Student: The target is deoxyuridine 5'-triphosphate nucleotidohydrolase.

Target sequence: MRGFELVKGYDGKLPVIANVGDGGADFYTAERVVLRPGTINNLIPTGVKAYMNDGEVLLLFARSSMAKKYGLRMSNSVAVIDKGFYNNKSNEGHITFLYDNITDKEVIIEKHTRIGQGIFMQFLPIDNIEVLSQERTGGYGSSGNK

Starting binder: DGEITDEQLAALERFLAREVPDPATARALADSVRDRAERLRGEGLSSLMQLYLAFRDAAEAFGRDDLTSDFRNYLHNR

Modelled complex:
């Protein structure tokens, strides 16, 4: 089974499918967010975490409205949310989006605005590969330096 | 549950000194953040989450919710 749950401490809103049959779920910002002009890596909290089956991944993408309406670009192009991210000790598996404001104007996104989308996908295992860790620690921006 | 470190408290105070010109207001806000973070202990939150959530609530109470996104980015990008 795969799905979404709320994270402690946030007034999150569960993702939605905009149209029946669509594969992508729209994510909301859990809070009002201010993105200062010319700043990168602005973190947008969703208040949401995701669970999934083995062999599945959640891919996160920008919504076109973020670029078209606001001039925002997703900092990391596509975020990869693995099964092991759910309920991790660092952040409970809290899904966040990262945006760059490449404009010269401040951008304000009101609470519970749709700011990104996610698609669950199946992936093929790699048969001849070293696995460095049996346990995931953290999420976005984690380098695995240890 | 994590415990907020001296480094995290120093980062809070540096941020507020930068963003809040009145030193008395900056101190009052920092004190409010520390008090609120202490009340979040035992909730199964990491220290970073305790600090952020405490900041969000304190900033709102002080009429400075304009700082919340800046603090969130400050914490996560350092």
């Amino acid at each position: 089974m795969r799905g979404f749950e709320l994270v402690k401490g946030y007034d999150g809103k569960l993702p939605v499918i905009a149209n029946v049959g669509d594969g992508g779920a729209d994510f909301y910002t859990a809070e009002r967010v201010v993105l200062r002009p010319g700043t990168i890596n602005n973190l947008i909290p969703t208040g949401v975490k995701a669970y999934m089956n083995d062999g599945e991944v959640l891919l996160l993408f920008a919504r076109s409205s973020m670029a078209k309406k606001y001039g925002l670009r997703m900092s990391n192009s596509v975020a990869v949310i693995d099964k092991g991210f759910y309920n991790n000790k660092s952040n409970e598996g809290h899904i966040t989006f990262l945006y760059d404001n490449i404009t010269d104007k401040e951008v304000i996104i009101e609470k519970h605005t749709r700011i990104g989308q996610g698609i669950f996908m199946q992936f093929l295992p790699i048969d001849n590969i070293e696995v460095l860790s049996q346990e995931r620690t953290g999420g976005y921006g984690s380098s695995g330096n240890k | 549950d994590g415990e907020i470190t001296d480094e995290q408290l120093a980062a809070l105070e540096r941020f507020l000194a930068r963003e809040v010109p009145d030193p008395a207001t900056a101190r009052a806000l920092a004190d409010s953040v520390r008090d609120r973070a202490e009340r979040l202990r035992g909730e199964g939150l990491s220290s970073l989450m305790q600090l952020y959530l405490a900041f969000r609530d304190a900033a709102e109470a002080f009429g400075r919710d304009d700082l919340t996104s800046d603090f969130r980015n400050y914490l996560h990008n350092r």

Tutor: All the structures and binding outcomes here are computed, not measured.

Student: What does D70→V do to the binder?

Tutor: D70, on helix 4, forms a salt bridge with the target's R36. The substitution is predicted to be neutral, so the starting design remains the reference, the best so far on which each mutant is built. Valine rests against R36, and the binder's E19 now pairs with that arginine, which may make up for the missing aspartate.

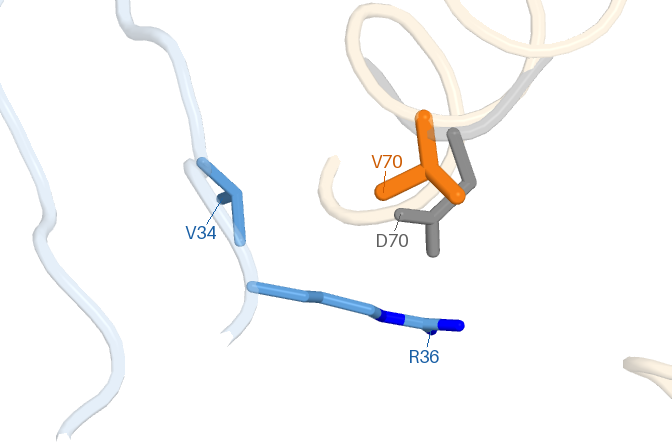
D70→V near target V34 and R36, with the old side chain gray, the new one orange and target residues blue. Each close-up shows one of several predicted models, with close polar atoms joined by dashes; some don't hold up in repeat predictions, and the text doesn't count them.

Student: And G44→Q?

Tutor: This loop glycine only grazes the target's K8. Computed binding is essentially unchanged, and the reference stays. Glutamine makes no more of K8 than glycine does, so the added side chain seems to contribute little.

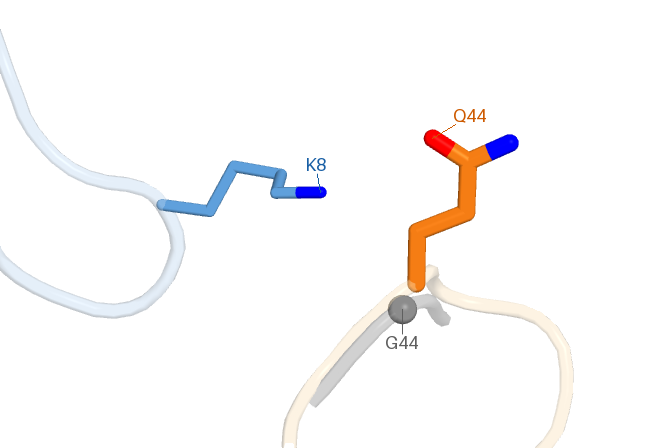
G44→Q beside target K8.

Student: What about L53→K?

Tutor: L53, on helix 3, lies against the target's G9 and Y10. The mutant performs about as well as the reference in silico and is not kept. Lysine finds no lasting contact, but the binder's M49 now reaches G9, perhaps covering for the leucine.

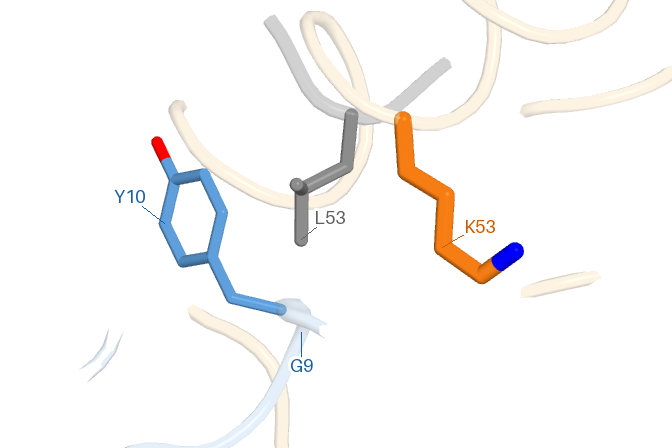
L53→K with target G9 and Y10.

Student: How does R72→K fare?

Tutor: R72, on helix 4, forms a salt bridge with the target's E31, hydrogen bonds to the backbone of target L43, and lies against L43 and P45. Computed binding goes down sharply, and the binder can no longer be placed reliably on the target. Lysine keeps the charge, so the site probably also needs arginine's reach and its flat guanidinium group, which can donate hydrogen bonds in several directions.

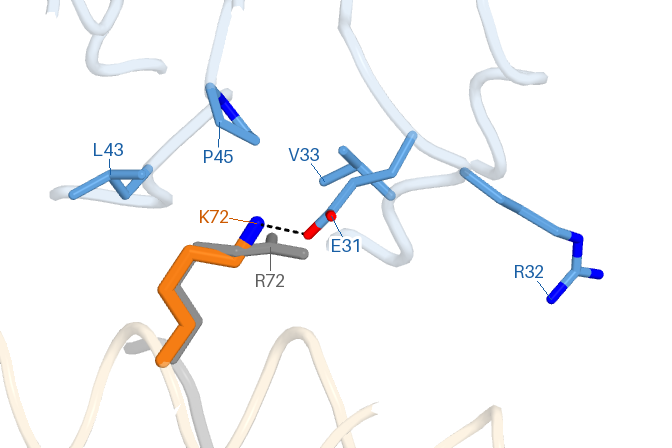
R72→K among target E31, L43 and P45.

Student: What happens with L45→V/R56→A?

Tutor: The binder's loop residue L45 just brushes target K8. R56, on helix 3, pairs with target E31 and hydrogen bonds to the backbone of target G9. The result is a large predicted loss, with no trustworthy bound structure. Removing the arginine's polar contacts is the likelier cause, though this mutant cannot separate the substitutions.

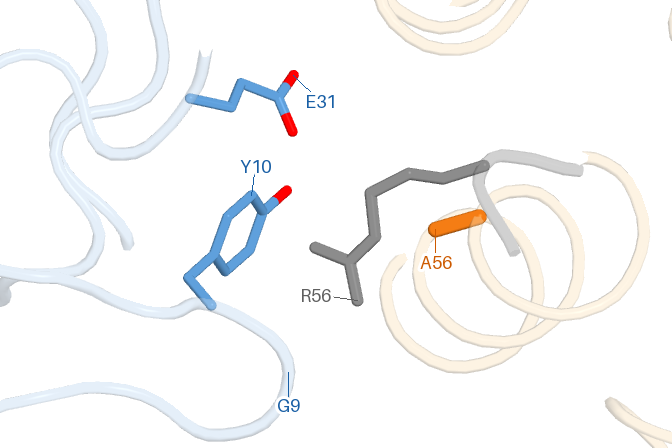
R56→A with target G9, Y10 and E31.

Student: And R72→Y?

Tutor: This replaces the arginine that spans the target's E31, L43 and P45. It is strongly disfavored by the calculation, which settles on no clear binding mode. Tyrosine offers a flat surface and a hydroxyl, but presumably neither replaces a positive group paired with E31.

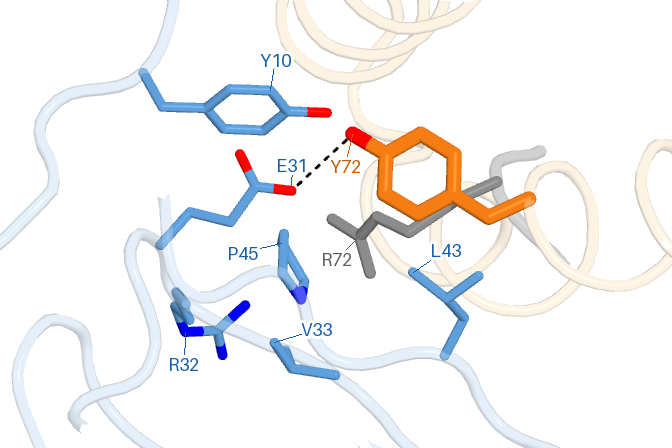
R72→Y near target Y10, E31, L43 and P45.

Student: What about R72→Y/H76→F?

Tutor: Along with the arginine facing target E31, this changes H76, which leans on target L43 one helical turn away. The mutant underperforms badly in silico, and its placement is too uncertain to read contacts from. R72→Y alone is already a large loss, so all this shows about phenylalanine is that it brings no rescue.

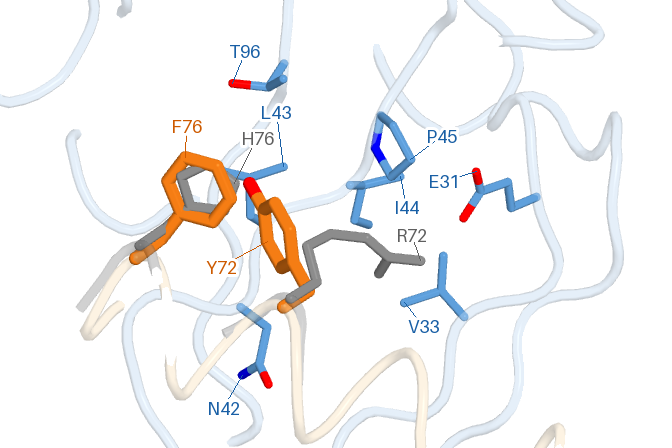
R72→Y/H76→F laid onto the earlier design's pose, near target E31, N42, L43 and P45.

Student: What does S69→D do?

Tutor: S69, on helix 4, sits against the target's V34 and hydrogen bonds to its backbone. The substitution is predicted to be highly deleterious, and no dependable complex emerges. Aspartate is larger, charged and lacks serine's donor hydroxyl, so it probably fits poorly this close to the target's strand.

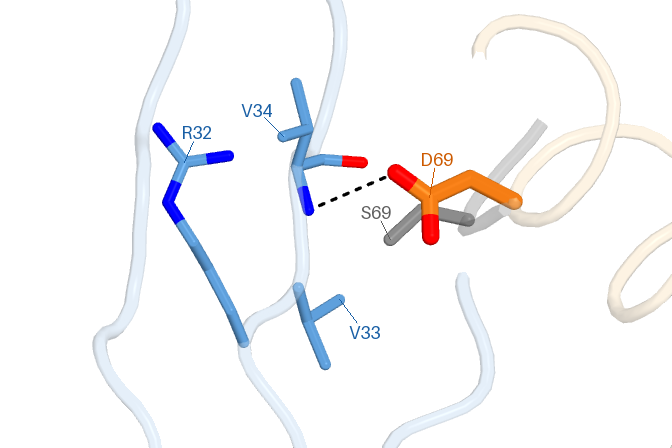
S69→D beside target R32, V33 and V34.

Student: And M49→E?

Tutor: M49, on helix 3, rests against the target's N91. Computed binding goes up, and this mutant becomes the reference. Glutamate still touches N91. Meanwhile the binder's Y52 loses its packing against target Y10 and its hydrogen bond to target E31, and R72 loses its bond to the backbone of target L43. A polar residue may suit this polar target loop better, but the contacts do not explain the gain.

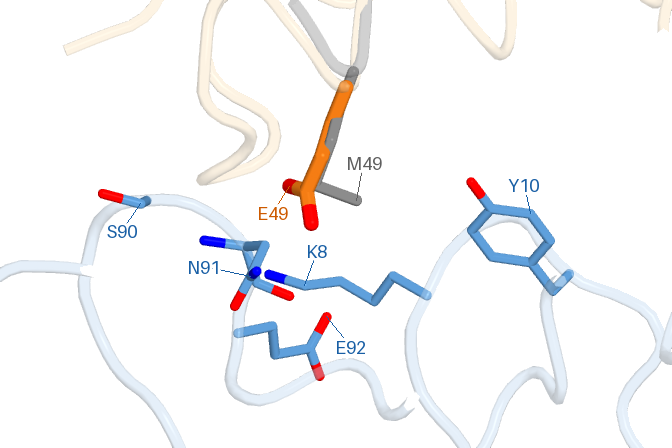
M49→E with target S90, N91 and E92.

Student: With E49 in place, how does R56→L fare?

Tutor: R56 links the target's E31 and the backbone of its G9. Leucine brings a large predicted loss and leaves the binder without a convincing placement. It can form neither a salt bridge nor a side-chain hydrogen bond. Since this substitution stands alone, it also suggests that losing R56 is enough to account for the L45→V/R56→A result.

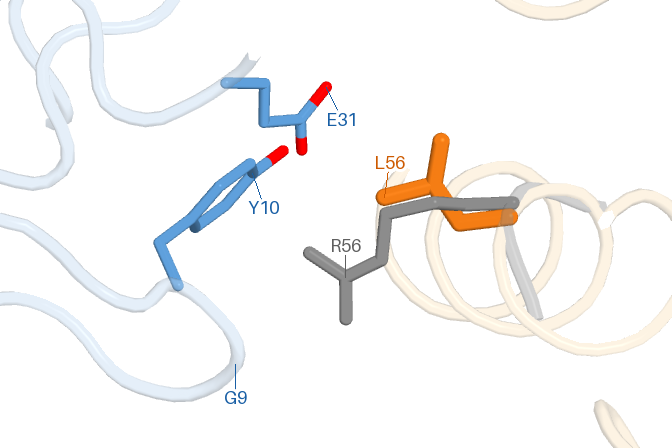
R56→L laid onto the earlier design's pose, with target G9, Y10 and E31.

Student: What about E43→K/Y52→E?

Tutor: The binder's loop residue E43 makes a backbone hydrogen bond to target K8, while Y52, on helix 3, only skims target Y10 and L43 in this reference. Computed binding goes down steeply. K43 hardly reaches K8, and E52 hardly reaches Y10. The binder's E49 ends up near the like-charged target E92, and H76 loses contact with target L98. Repulsion could contribute, with a lysine introduced near K8 and an acid in the region of target E31, but neither substitution can be singled out.

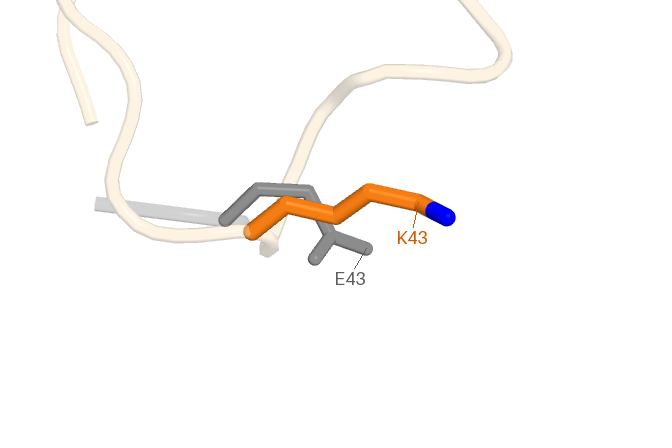
E43→K, with no target residue close enough to be drawn.

Student: And Q50→I?

Tutor: Q50 is on helix 3 but has no consistent contact with the target. The calculation is indifferent to the substitution, and the reference stays. Isoleucine makes no steady contact either, which fits a position outside the interface.

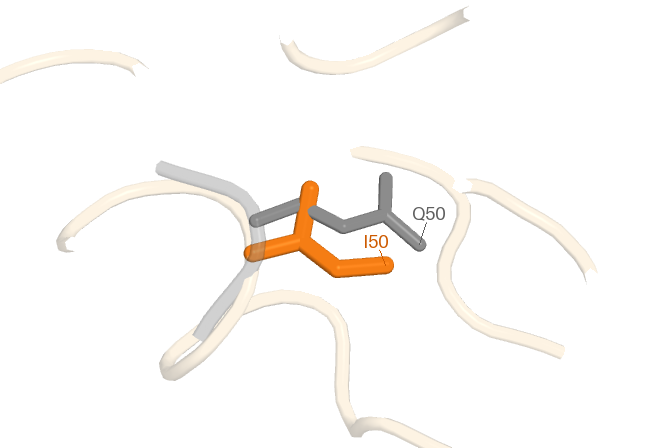
Q50→I, with no target residue near enough to show.

Student: What does R78→L do?

Tutor: R78, at the binder's C-terminus, has no stable partner on the target. The mutant underperforms in silico and is set aside. Leucine has no partner either. Elsewhere, the binder's E43 gains a salt bridge to target K8, and Y52 regains its contacts with target Y10 and E31. The contacts do not account for the loss, which is a reason not to judge a design by them alone.

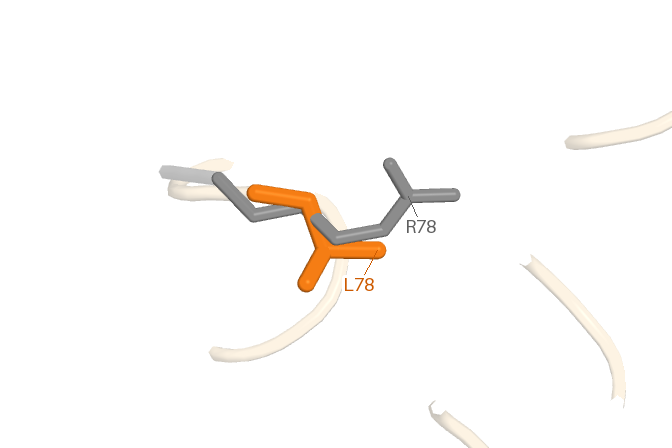
R78→L, with no target residue within drawing range.

Student: How about L45→F?

Tutor: In this reference, the binder's L45 has no persistent contact with the target. The substitution is predicted to be beneficial and joins E49 in the new reference. Phenylalanine lies against target K8 and G9. Y52 recovers its packing with target Y10 and its hydrogen bond to target E31, and R72 again bonds to the backbone of target L43. The broad ring probably reaches a surface that leucine misses, helped by glycine leaving the target's backbone exposed.

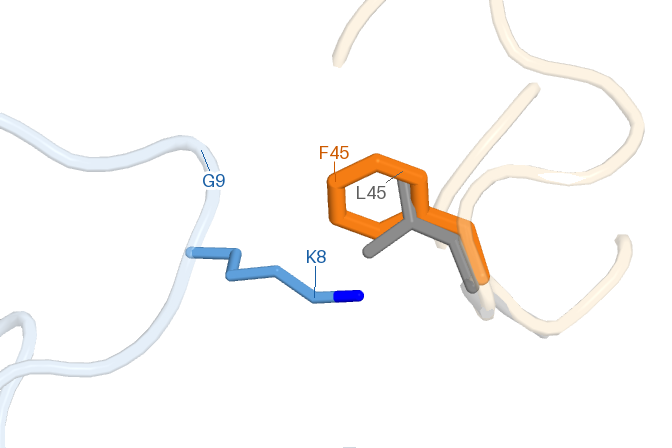
L45→F beside target K8 and G9.

Student: And E49→T/F62→L?

Tutor: Both are on helix 3, where E49 touches target N91 and F62 has no steady contact with the target. The pair is favored by the calculation and is carried forward. T49 sits against target E92 and hydrogen bonds to it, E43 gains a salt bridge to target K8, and L62 stays out of the interface. A hydroxyl plausibly suits E92 better than another acid does, but L62 could matter through the binder's own packing, so the credit belongs to the pair.

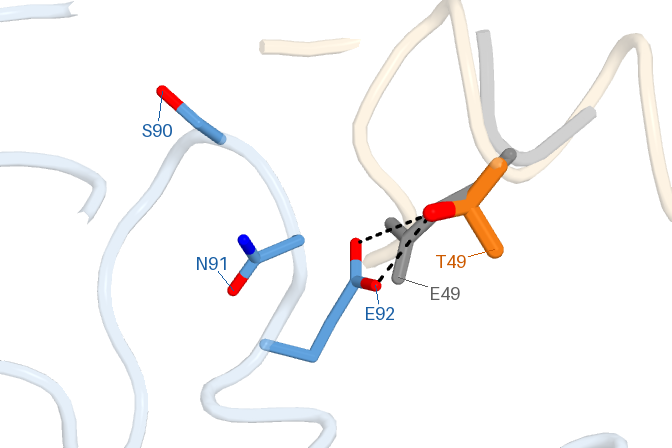
E49→T with target S90, N91 and E92.

Student: What happens with F45→Y/L53→N?

Tutor: These residues cover the same target loop, F45 at K8 and G9, and L53 at G9 and Y10. The predicted loss is large, with no reliable bound arrangement. Both substitutions add polar groups, which may be costly to bury there. L53→K is neutral in an earlier background, however, so I cannot assume that losing leucine is the cause, and the tyrosine is not tested alone.

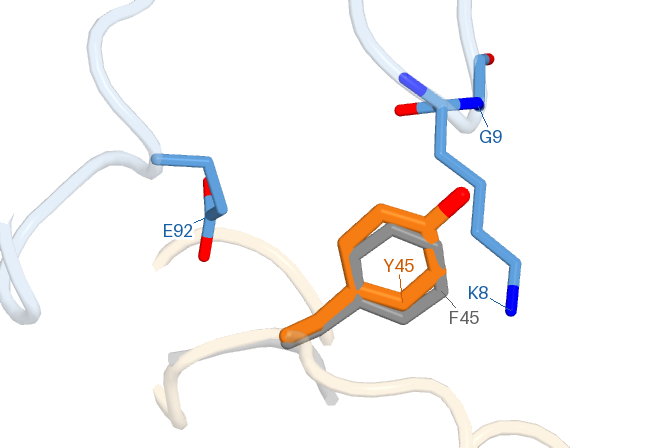
F45→Y laid onto the earlier design's pose, near target K8, G9 and E92.

Student: And R72→F?

Tutor: Here R72 pairs with target E31 and lies across target L43 and P45. The substitution is predicted to be strongly deleterious. Phenylalanine keeps that packing and extends it to target H94 and T96, but the salt bridge is gone. The binder's N73 gains packing against target L43, while L53 loses target Y10 and H76 loses target L98. Extra nonpolar contact apparently cannot replace arginine's pairing with E31.

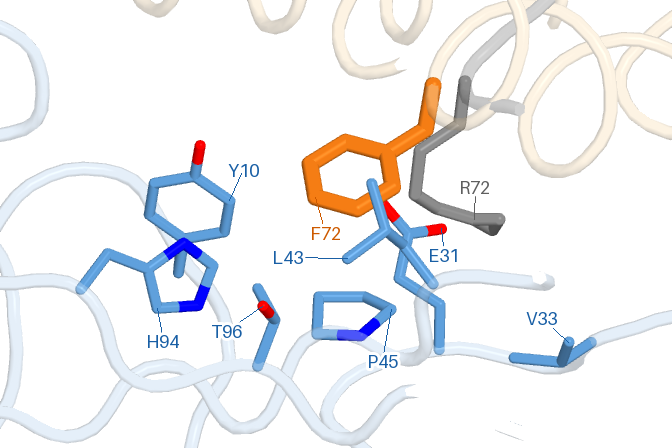
R72→F among target E31, L43, P45, H94 and T96.

Student: Which design comes out best overall?

Tutor: The one carrying L45→F/M49→T/F62→L relative to the start. It far outperforms the starting design in silico, and its interface is predicted with confidence.

Its sequence is: DGEITDEQLAALERFLAREVPDPATARALADSVRDRAERLRGEGFSSLTQLYLAFRDAAEALGRDDLTSDFRNYLHNR

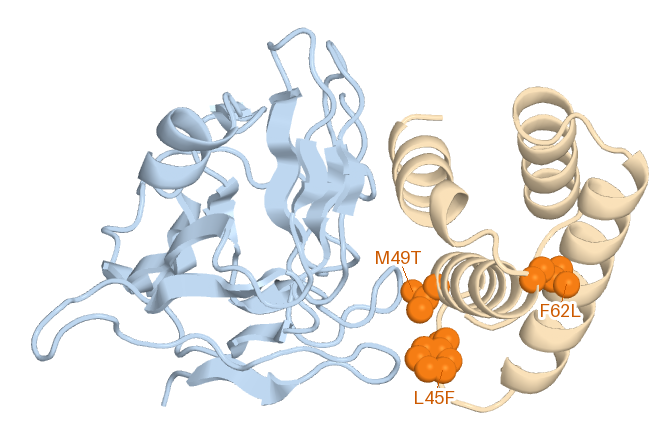
The final complex, with the target pale blue, the binder pale orange and the side chains that differ from the start as orange spheres.

Student: So what does this target want from a binder?

Tutor: The predictions favor arginines at binder positions 56 and 72, both paired with target E31, and a small hydrogen bond donor, serine, at 69 against target V34. They also favor phenylalanine at 45 over target K8 and G9, and a polar residue at 49. The best design has threonine there, bonded to target E92, though it comes together with L62.

Around these, the modelled interface uses the binder's E43 against target K8, S46 against S90 and E92, Y52 against Y10 and E31, and L53 against G9 and Y10. On helix 4, D66 and D70 meet target R36, while N73, H76 and N77 line the target's N41 to L43. Their individual importance is less clear, and the single substitutions at 53 and 70 are predicted to be neutral, as are those at 44 and 50.

The calculation disfavors replacing R56 or R72, even with lysine or a well-packed ring at 72. It also disfavors aspartate at 69, the pairs E43→K/Y52→E and F45→Y/L53→N, and, for no evident reason, leucine at 78. Overall, the predictions favor preserving the polar contacts to target E31 and V34 while improving the fit against the neighboring loops.